Mutating a minibinder against a leafhopper MARVEL domain-containing protein

The surface this binder covers is mostly helical, with leucines and aromatic side chains interspersed with serines and threonines. It belongs to a MARVEL domain-containing protein from Cicadellidae, the leafhoppers. The binder has 69 residues and meets it with two helices joined by a loop.

Target sequence: MDGIEQMVRMGSRGMPPVTISRSRPAASSSCCCLHLQFLQTVPGTLKLAQLMIGSLCESLLVTYGLGYSQVIGPAYPSLLTTTSSCLWTTSLLLFCYVFSMNSYGLIRSSILEPIYNMLAAVSFLSASIYMMFSVKLYLYPLYVITIGFAAYPAMMAAYMLGFVMSILHGLDAYHAFRYYKGIVL

Starting binder sequence: REALKKKIKKVAKAQIYNTIILFYILFNVDDGLDEEDKKKIQEKAIILFFSNFYLHYKLQYLIYQFKQQ

Co-folded model of the target and the binder:
């Protein structure tokens, strides 16, 4: 059985058969089911990466940086609170999208995701730059004179993860804006 | 120290109420709602999300200040 048999059948009917992919999604489906397929999409993968990288950054800040927060100065709480707030908000978004398909459609069609992710990207960039300068100026001298000083490499990793978070949120904002623009325009 | 702890509890309560209201309005969105009602819920959800972000930021900063005392 091949395409020749299909072409013969089409000729005998006088019109080509309509190959219909269902143009309507299963919109009548219940909204109560878990939307786990979202996690396999690009926006879902980006949010999971944000949670993983941000959790690592937060853990480094708390474990190795809290005891030296007076030495680091205002850069430490800036990065700490930025990381915590973005983790919480990204977790909220991910939770809403996984547990409610109607929430996904409602929120993705709004300007919320582009604005939030752009705000997060800018905040992480500025906080990471501030942390980088503070670590190099104030923590590095302690590292040079102290054997086994783990706080310096840990805080270096923390601001590097902050830069990675800025990139992740920037990518998420880009994809969210393209999605929003496709709906509005 | 006690004033800061009281402020932390107040902000935490506000965040919890904000989160509960957000989940209530979003998880009760019905396919049968007209577009005007959906748009009103969308706008309210946006305000609640950004309020939630601000409240969490403030809460974490207050907790940091508490740990420094």
């Amino acid at each position: 059985m091949d395409g020749i048999e299909q072409m013969v059948r089409m000729g005998s009917r006088g019109m080509p058969p309509v190959t219909i992919s269902r143009s309507r999604p299963a919109a009548s489906s219940s909204c109560c089911c878990l939307h786990l397929q979202f996690l396999q999409t690009v926006p879902g993968t980006l949010k999971l990466a944000q949670l993983m990288i941000g959790s690592l950054c937060e853990s480094l800040l708390v474990t190795y940086g809290l005891g030296y927060s007076q030495v680091i100065g205002p850069a430490y709480p800036s990065l700490l609170t930025t990381t915590s707030s973005c983790l919480w908000t990204t977790s909220l978004l991910l939770f809403c999208y996984v547990f409610s398909m109607n929430s996904y459609g409602l929120i993705r069609s709004s300007i919320l995701e582009p604005i939030y992710n752009m705000l997060a990207a800018v905040s992480f960039l500025s906080a990471s730059i501030y942390m980088m300068f503070s670590v190099k100026l104030y923590l590095y001298p302690l590292y040079v004179i102290t054997i086994g000083f783990a706080a310096y490499p840990a805080m270096m990793a923390a601001y590097m993860l902050g830069f990675v978070m800025s990139i992740l949120h920037g990518l998420d904002a880009y994809h969210a804006f393209r999605y929003y623009k496709g709906i509005v325009l | 120290r006690e004033a800061l702890k009281k402020k932390i509890k107040k902000v935490a309560k506000a965040q919890i109420y904000n989160t509960i209201i957000l989940f209530y309005i979003l998880f009760n969105v019905d396919d049968g709602l007209d577009e005007e009602d959906k748009k009103k819920i969308q706008e309210k959800a946006i305000i609640l999300f950004f309020s939630n972000f601000y409240l969490h930021y403030k809460l974490q900063y207050l907790i940091y200040q508490f740990k420094q005392q």

All structures and binding effects here are computed, not measured in a laboratory. Each mutant is compared with the parent, meaning the best design so far, and mutations always refer to the binder.

Suppose Q15H+Q68I is introduced. What happens to binding? Binder Gln15, in the first helix, grazes target Trp88, while Gln68, in the second, hydrogen-bonds to target Ser69 and Gln70.

Prediction: It likely improves, and this mutant becomes the parent. His15 packs against Trp88, whereas Ile68 gives up the hydrogen bonds and only brushes target Leu66, Ser69 and Gln70. A ring resting against tryptophan may explain the gain, but neither mutation is tested alone.

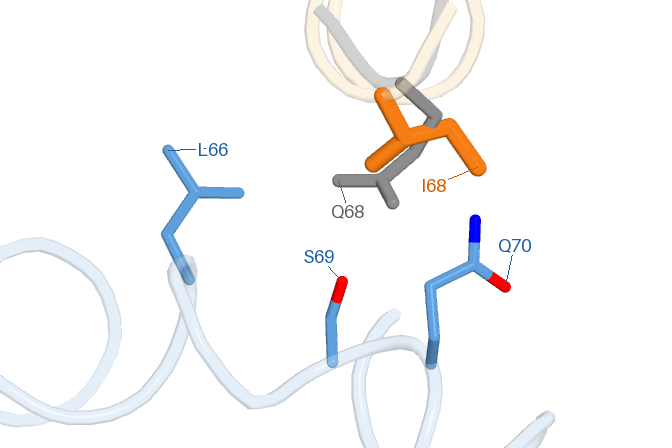
Q68I beside target Leu66, Ser69 and Gln70, with the old side chain gray, the new one orange and target residues blue. Throughout, dashed lines are the polar contacts of just the one model drawn; the text counts only contacts that most of the models share.

Will I41A let the binder engage the target more strongly? Ile41, in the second helix, lightly touches target Leu106.

Prediction: No, about as strongly, so the parent stays. Ala41 has no lasting contact, and binder Val29 shifts its packing from target Asn102 to Leu106. The isoleucine's light touch seems dispensable.

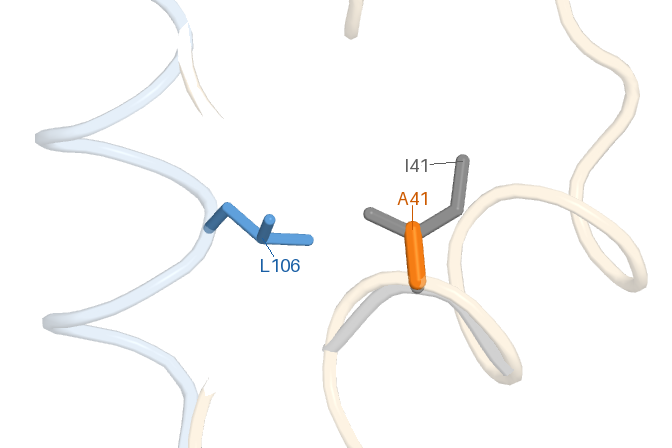
I41A beside target Leu106.

Is binding lost with E43D? Glu43, in the second helix, makes no stable contact with the target.

Prediction: No, it is preserved, and the parent is unchanged. Aspartate keeps the negative charge on a shorter side chain and likewise has no partner, so the interface probably feels little difference.

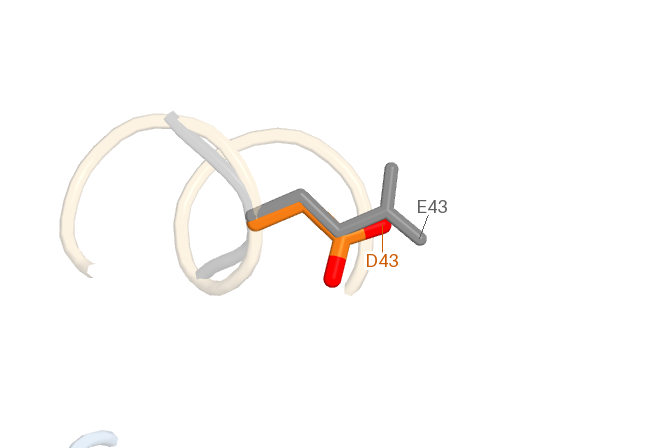
E43D, with no target residue near enough to draw.

Does the L26V+L33M mutant enhance binding? Leu26, in the first helix, rests against target Ile107 and hydrogen-bonds through its backbone to target Ser103. Leu33, in the binder's loop, has no consistent contact.

Prediction: No, binding is essentially unaltered, and neither mutation is kept. Val26 loses the hydrogen bond but packs against both Ser103 and Ile107, while Met33 remains unengaged. A smaller hydrophobic side chain appears adequate at position 26.

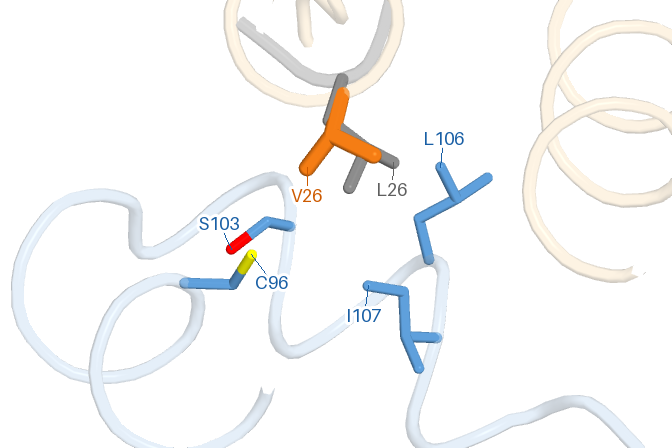
L26V among target Cys96, Ser103, Leu106 and Ile107.

Suppose the binder carries N52F. How does binding respond? Asn52, in the second helix, hydrogen-bonds to target Trp88.

Prediction: It probably weakens, so Asn52 stays. Phe52 lies against target Thr89 and Leu92, but the hydrogen bond disappears, as does the packing of binder His15 against Trp88. The new nonpolar contact apparently cannot repay what is lost around the tryptophan.

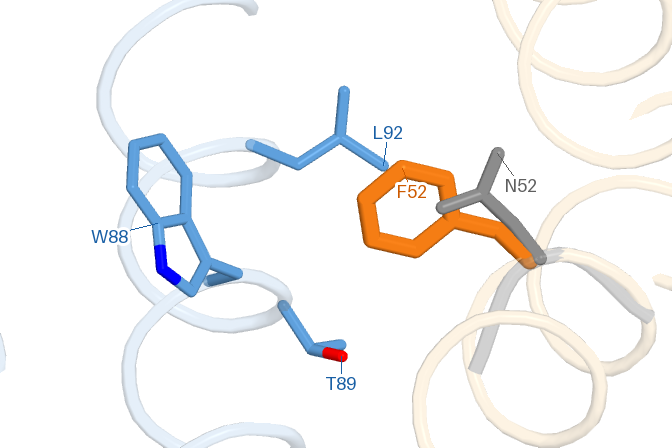
N52F with target Trp88, Thr89 and Leu92.

Will D31A+I46L give the binder a stronger hold? Asp31, in the loop, skims target Asn102, and Ile46, in the second helix, sits against target Leu112.

Prediction: No, about the same hold, and the parent stands. Ala31 and Leu46 keep those respective contacts, which may be why little changes. Elsewhere, binder Lys38 gains packing against target Leu106, and binder Leu26 loses its backbone bond to target Ser103.

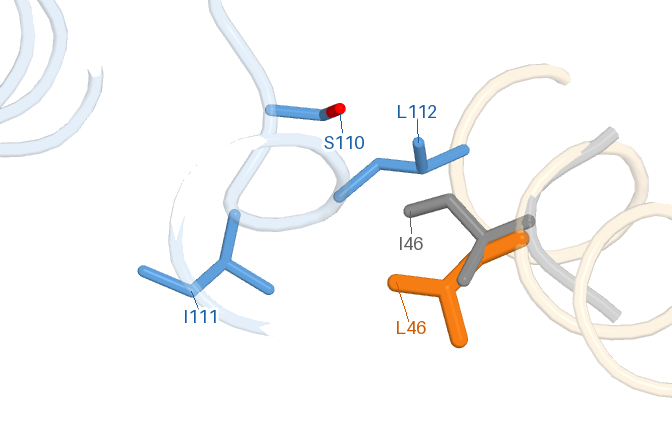
I46L near target Ser110, Ile111 and Leu112.

Is binding lost with R1S? Arg1, at the binder's amino terminus, has no lasting contact with the target.

Prediction: No, it is gained, and R1S joins Q15H+Q68I in the parent. Serine removes a long, positively charged side chain but finds no target partner either, so the contacts do not explain the improvement.

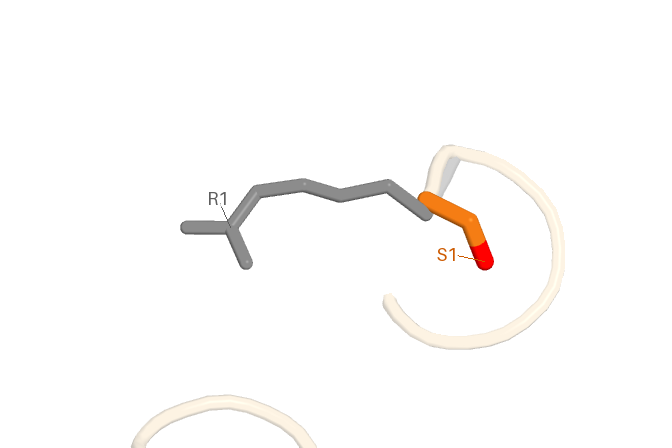
R1S, with no target residue close enough to show.

Does V29A enhance binding? Val29, in the loop, packs against target Asn102 and also hydrogen-bonds to it through the backbone.

Prediction: No, binding is about level, and the parent keeps valine. Ala29 loses the packing but retains the bond, which needs no particular side chain. Binder Lys38 also settles against target Leu106, perhaps offsetting the loss.

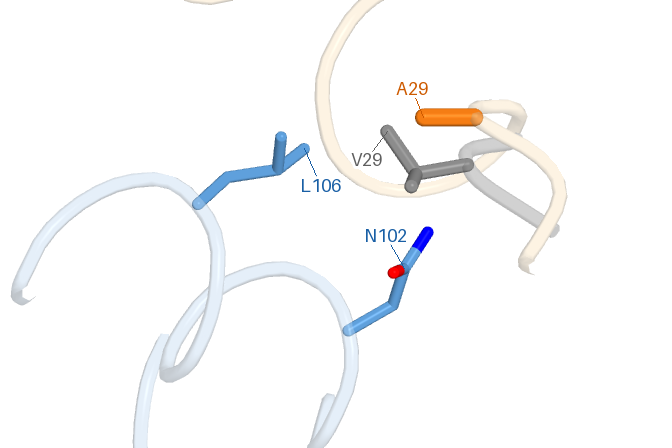
V29A beside target Asn102 and Leu106.

Suppose Q42L is made in the second helix. What becomes of binding? Gln42 hydrogen-bonds to target Ser109 and the backbone of target Leu106, and packs against Leu106 and Ser110.

Prediction: Probably little change, and the mutation is not carried forward. Leu42 keeps the packing without the hydrogen bonds, and binder Val29 gains contact with Leu106. Filling this space may matter more than polarity, since hydrogen bonds at an interface often just replace bonds to water.

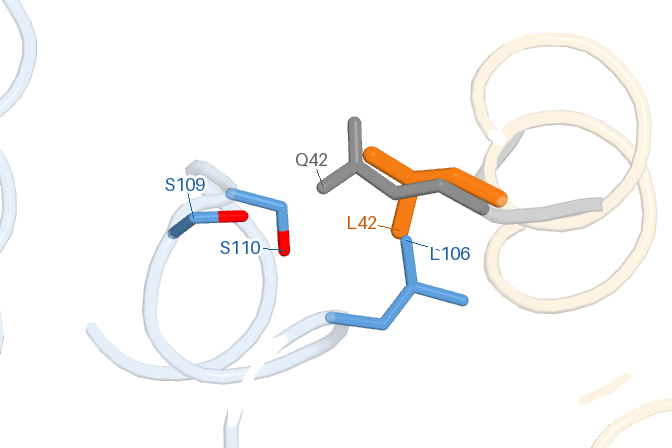
Q42L with target Leu106, Ser109 and Ser110.

Will L26T+I68Y let the binder engage more strongly? Leu26 lies against target Ile107 and has a backbone bond to target Ser103, while Ile68 only grazes target Leu66, Ser69 and Gln70.

Prediction: No, less strongly, so the parent remains. Thr26 keeps the bond but loses Ile107. Tyr68 packs against the residues isoleucine grazes, yet binder Tyr64 loses contact with target Leu80. Because similarly sized valine is tolerated at position 26, threonine's polarity may be costly, though either mutation could be responsible.

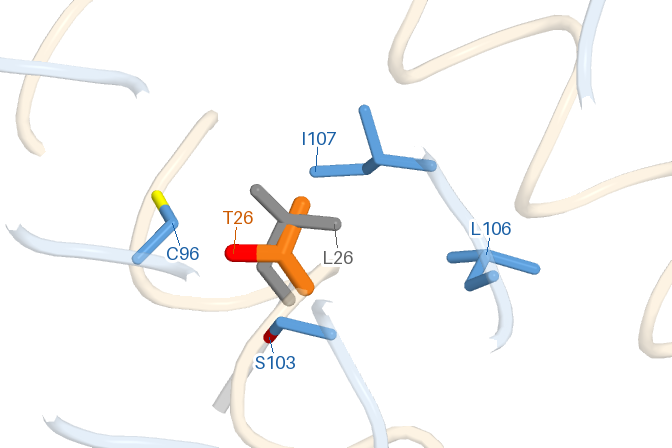
L26T among target Cys96, Ser103, Leu106 and Ile107.

Is binding lost with F53V? Phe53, in the second helix, spreads across target Ser85, Cys86, Thr89 and Tyr116.

Prediction: No, it is preserved, with no change of parent. Val53 reaches only Thr89. Binder Tyr57 loses its hydrogen bond to target Thr81 and its packing against Ser85, and binder Leu26 trades its bond to target Ser103 for packing. The contacts leave unexplained why these losses cost so little.

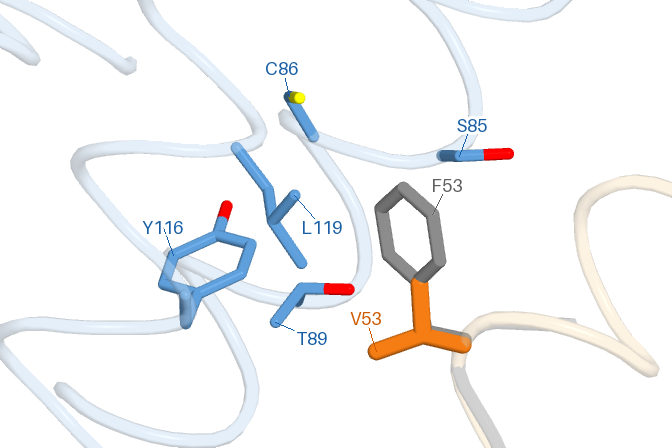
F53V with target Ser85, Cys86, Thr89, Tyr116 and Leu119.

Does the D30M mutant bind better? Asp30, in the loop, makes only glancing contact with target Asn102.

Prediction: No, binding is much the same, and Asp30 stays. Met30 touches Asn102 just as lightly, while binder Leu22 loses its packing against target Leu92. This peripheral position seems indifferent to losing its charge.

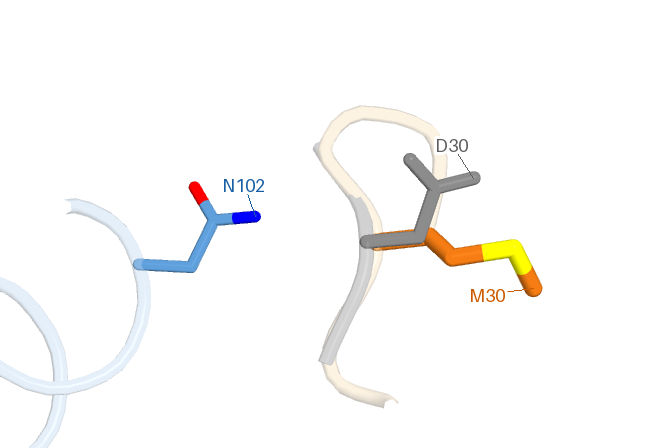
D30M beside target Asn102.

Suppose L22W+I46L is introduced. What happens to binding? Leu22, in the first helix, meets target Leu92, and in this parent Ile46 meets target Ser110 and Leu112.

Prediction: Probably very little, and neither mutation is adopted. Trp22 covers target Leu92, Cys96 and Ile107, while Leu46 keeps only Leu112. Binder Leu26 again swaps its bond to target Ser103 for packing. There seems to be room for a large ring, without an evident benefit in this pairing.

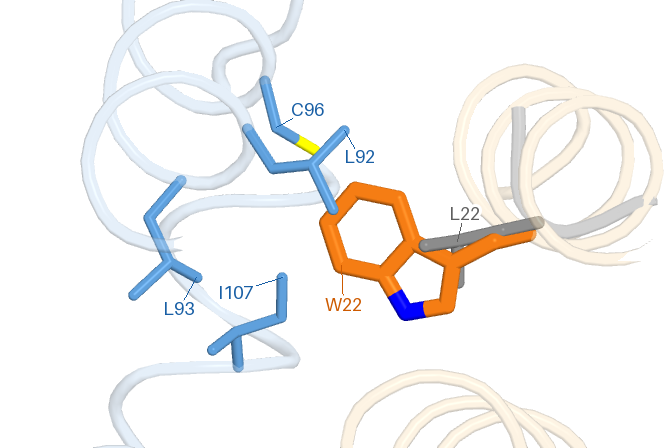
L22W among target Leu92, Leu93, Cys96 and Ile107.

Will F53K tighten the binder's grip? The parent's Phe53 rests on target Ser85, Cys86, Thr89 and Tyr116.

Prediction: No, the grip is about equal, and the parent is retained. Lys53 hydrogen-bonds to Ser85 and packs against Tyr116. Binder His56 gains packing against target Ser84, while binder Tyr57 loses its bonds to target Thr81 and Ser85 and its Ser85 packing. Lysine's hydrocarbon stem and polar tip may suit this mixed patch, though valine's similar result suggests a simply permissive position.

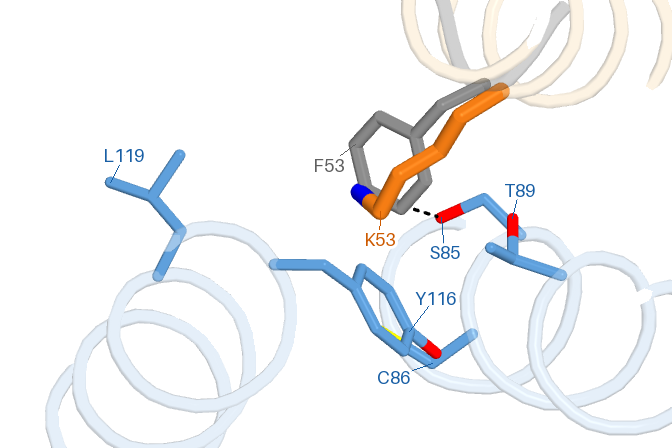
F53K with target Ser85, Cys86, Thr89, Tyr116 and Leu119.

Is binding lost with Y57E+I68P? Tyr57, in the second helix, packs against target Thr81 and Ser85, hydrogen-bonding to the former and, through its backbone, to the latter. Ile68 brushes target Leu66, Ser69 and Gln70.

Prediction: Yes, binding declines, and both mutations are dropped. Glu57 keeps only the backbone bond, Pro68 has no stable contact, and binder Tyr64 loses target Leu80. Replacing a ring with a charge may hurt, and proline may distort the helix end, but the two effects cannot be separated.

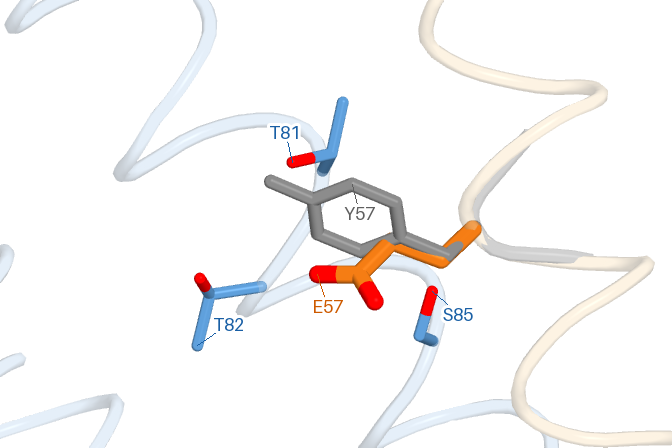
Y57E near target Thr81, Thr82 and Ser85.

The best design overall is R1S+Q15H+Q68I. It is predicted to bind far better than the starting design, and its interface is modelled with confidence.

Final binder sequence: SEALKKKIKKVAKAHIYNTIILFYILFNVDDGLDEEDKKKIQEKAIILFFSNFYLHYKLQYLIYQFKIQ

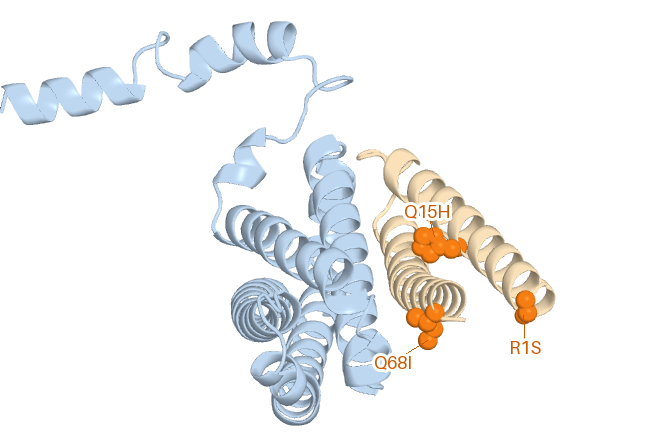
The whole final complex, with the target pale blue, the binder pale orange and side chains that differ from the start as orange spheres.

What does this target want from a binder? The predictions favor hydrophobic side chains over its nonpolar surface. Binder Leu22, Phe23, Leu26 and Phe27 cover target Leu92, Phe95, Cys96, Phe99 and Ile107, and binder Ile46, Phe49 and Phe50 extend the cover to target Leu112, Ile115 and Tyr116. Farther along, binder Tyr57, Tyr61 and Tyr64 lay their rings around target Tyr76, Pro77, Leu80 and Thr81. Most of these aromatic residues are never mutated, so their importance is inferred from contacts.

At target Trp88, the favored arrangement is a small hydrogen-bonding residue, binder Asn52, together with the ring of binder His15. The predictions favor His15 and Ile68 as a pair, and serine over arginine at position 1. Binder positions 29, 30, 41, 42, 43 and 53 accept the substitutions tried without clear gain. The changes to avoid are phenylalanine at 52 and the pairs L26T+I68Y and Y57E+I68P, both of which cost packing at a mutated site and between binder Tyr64 and target Leu80.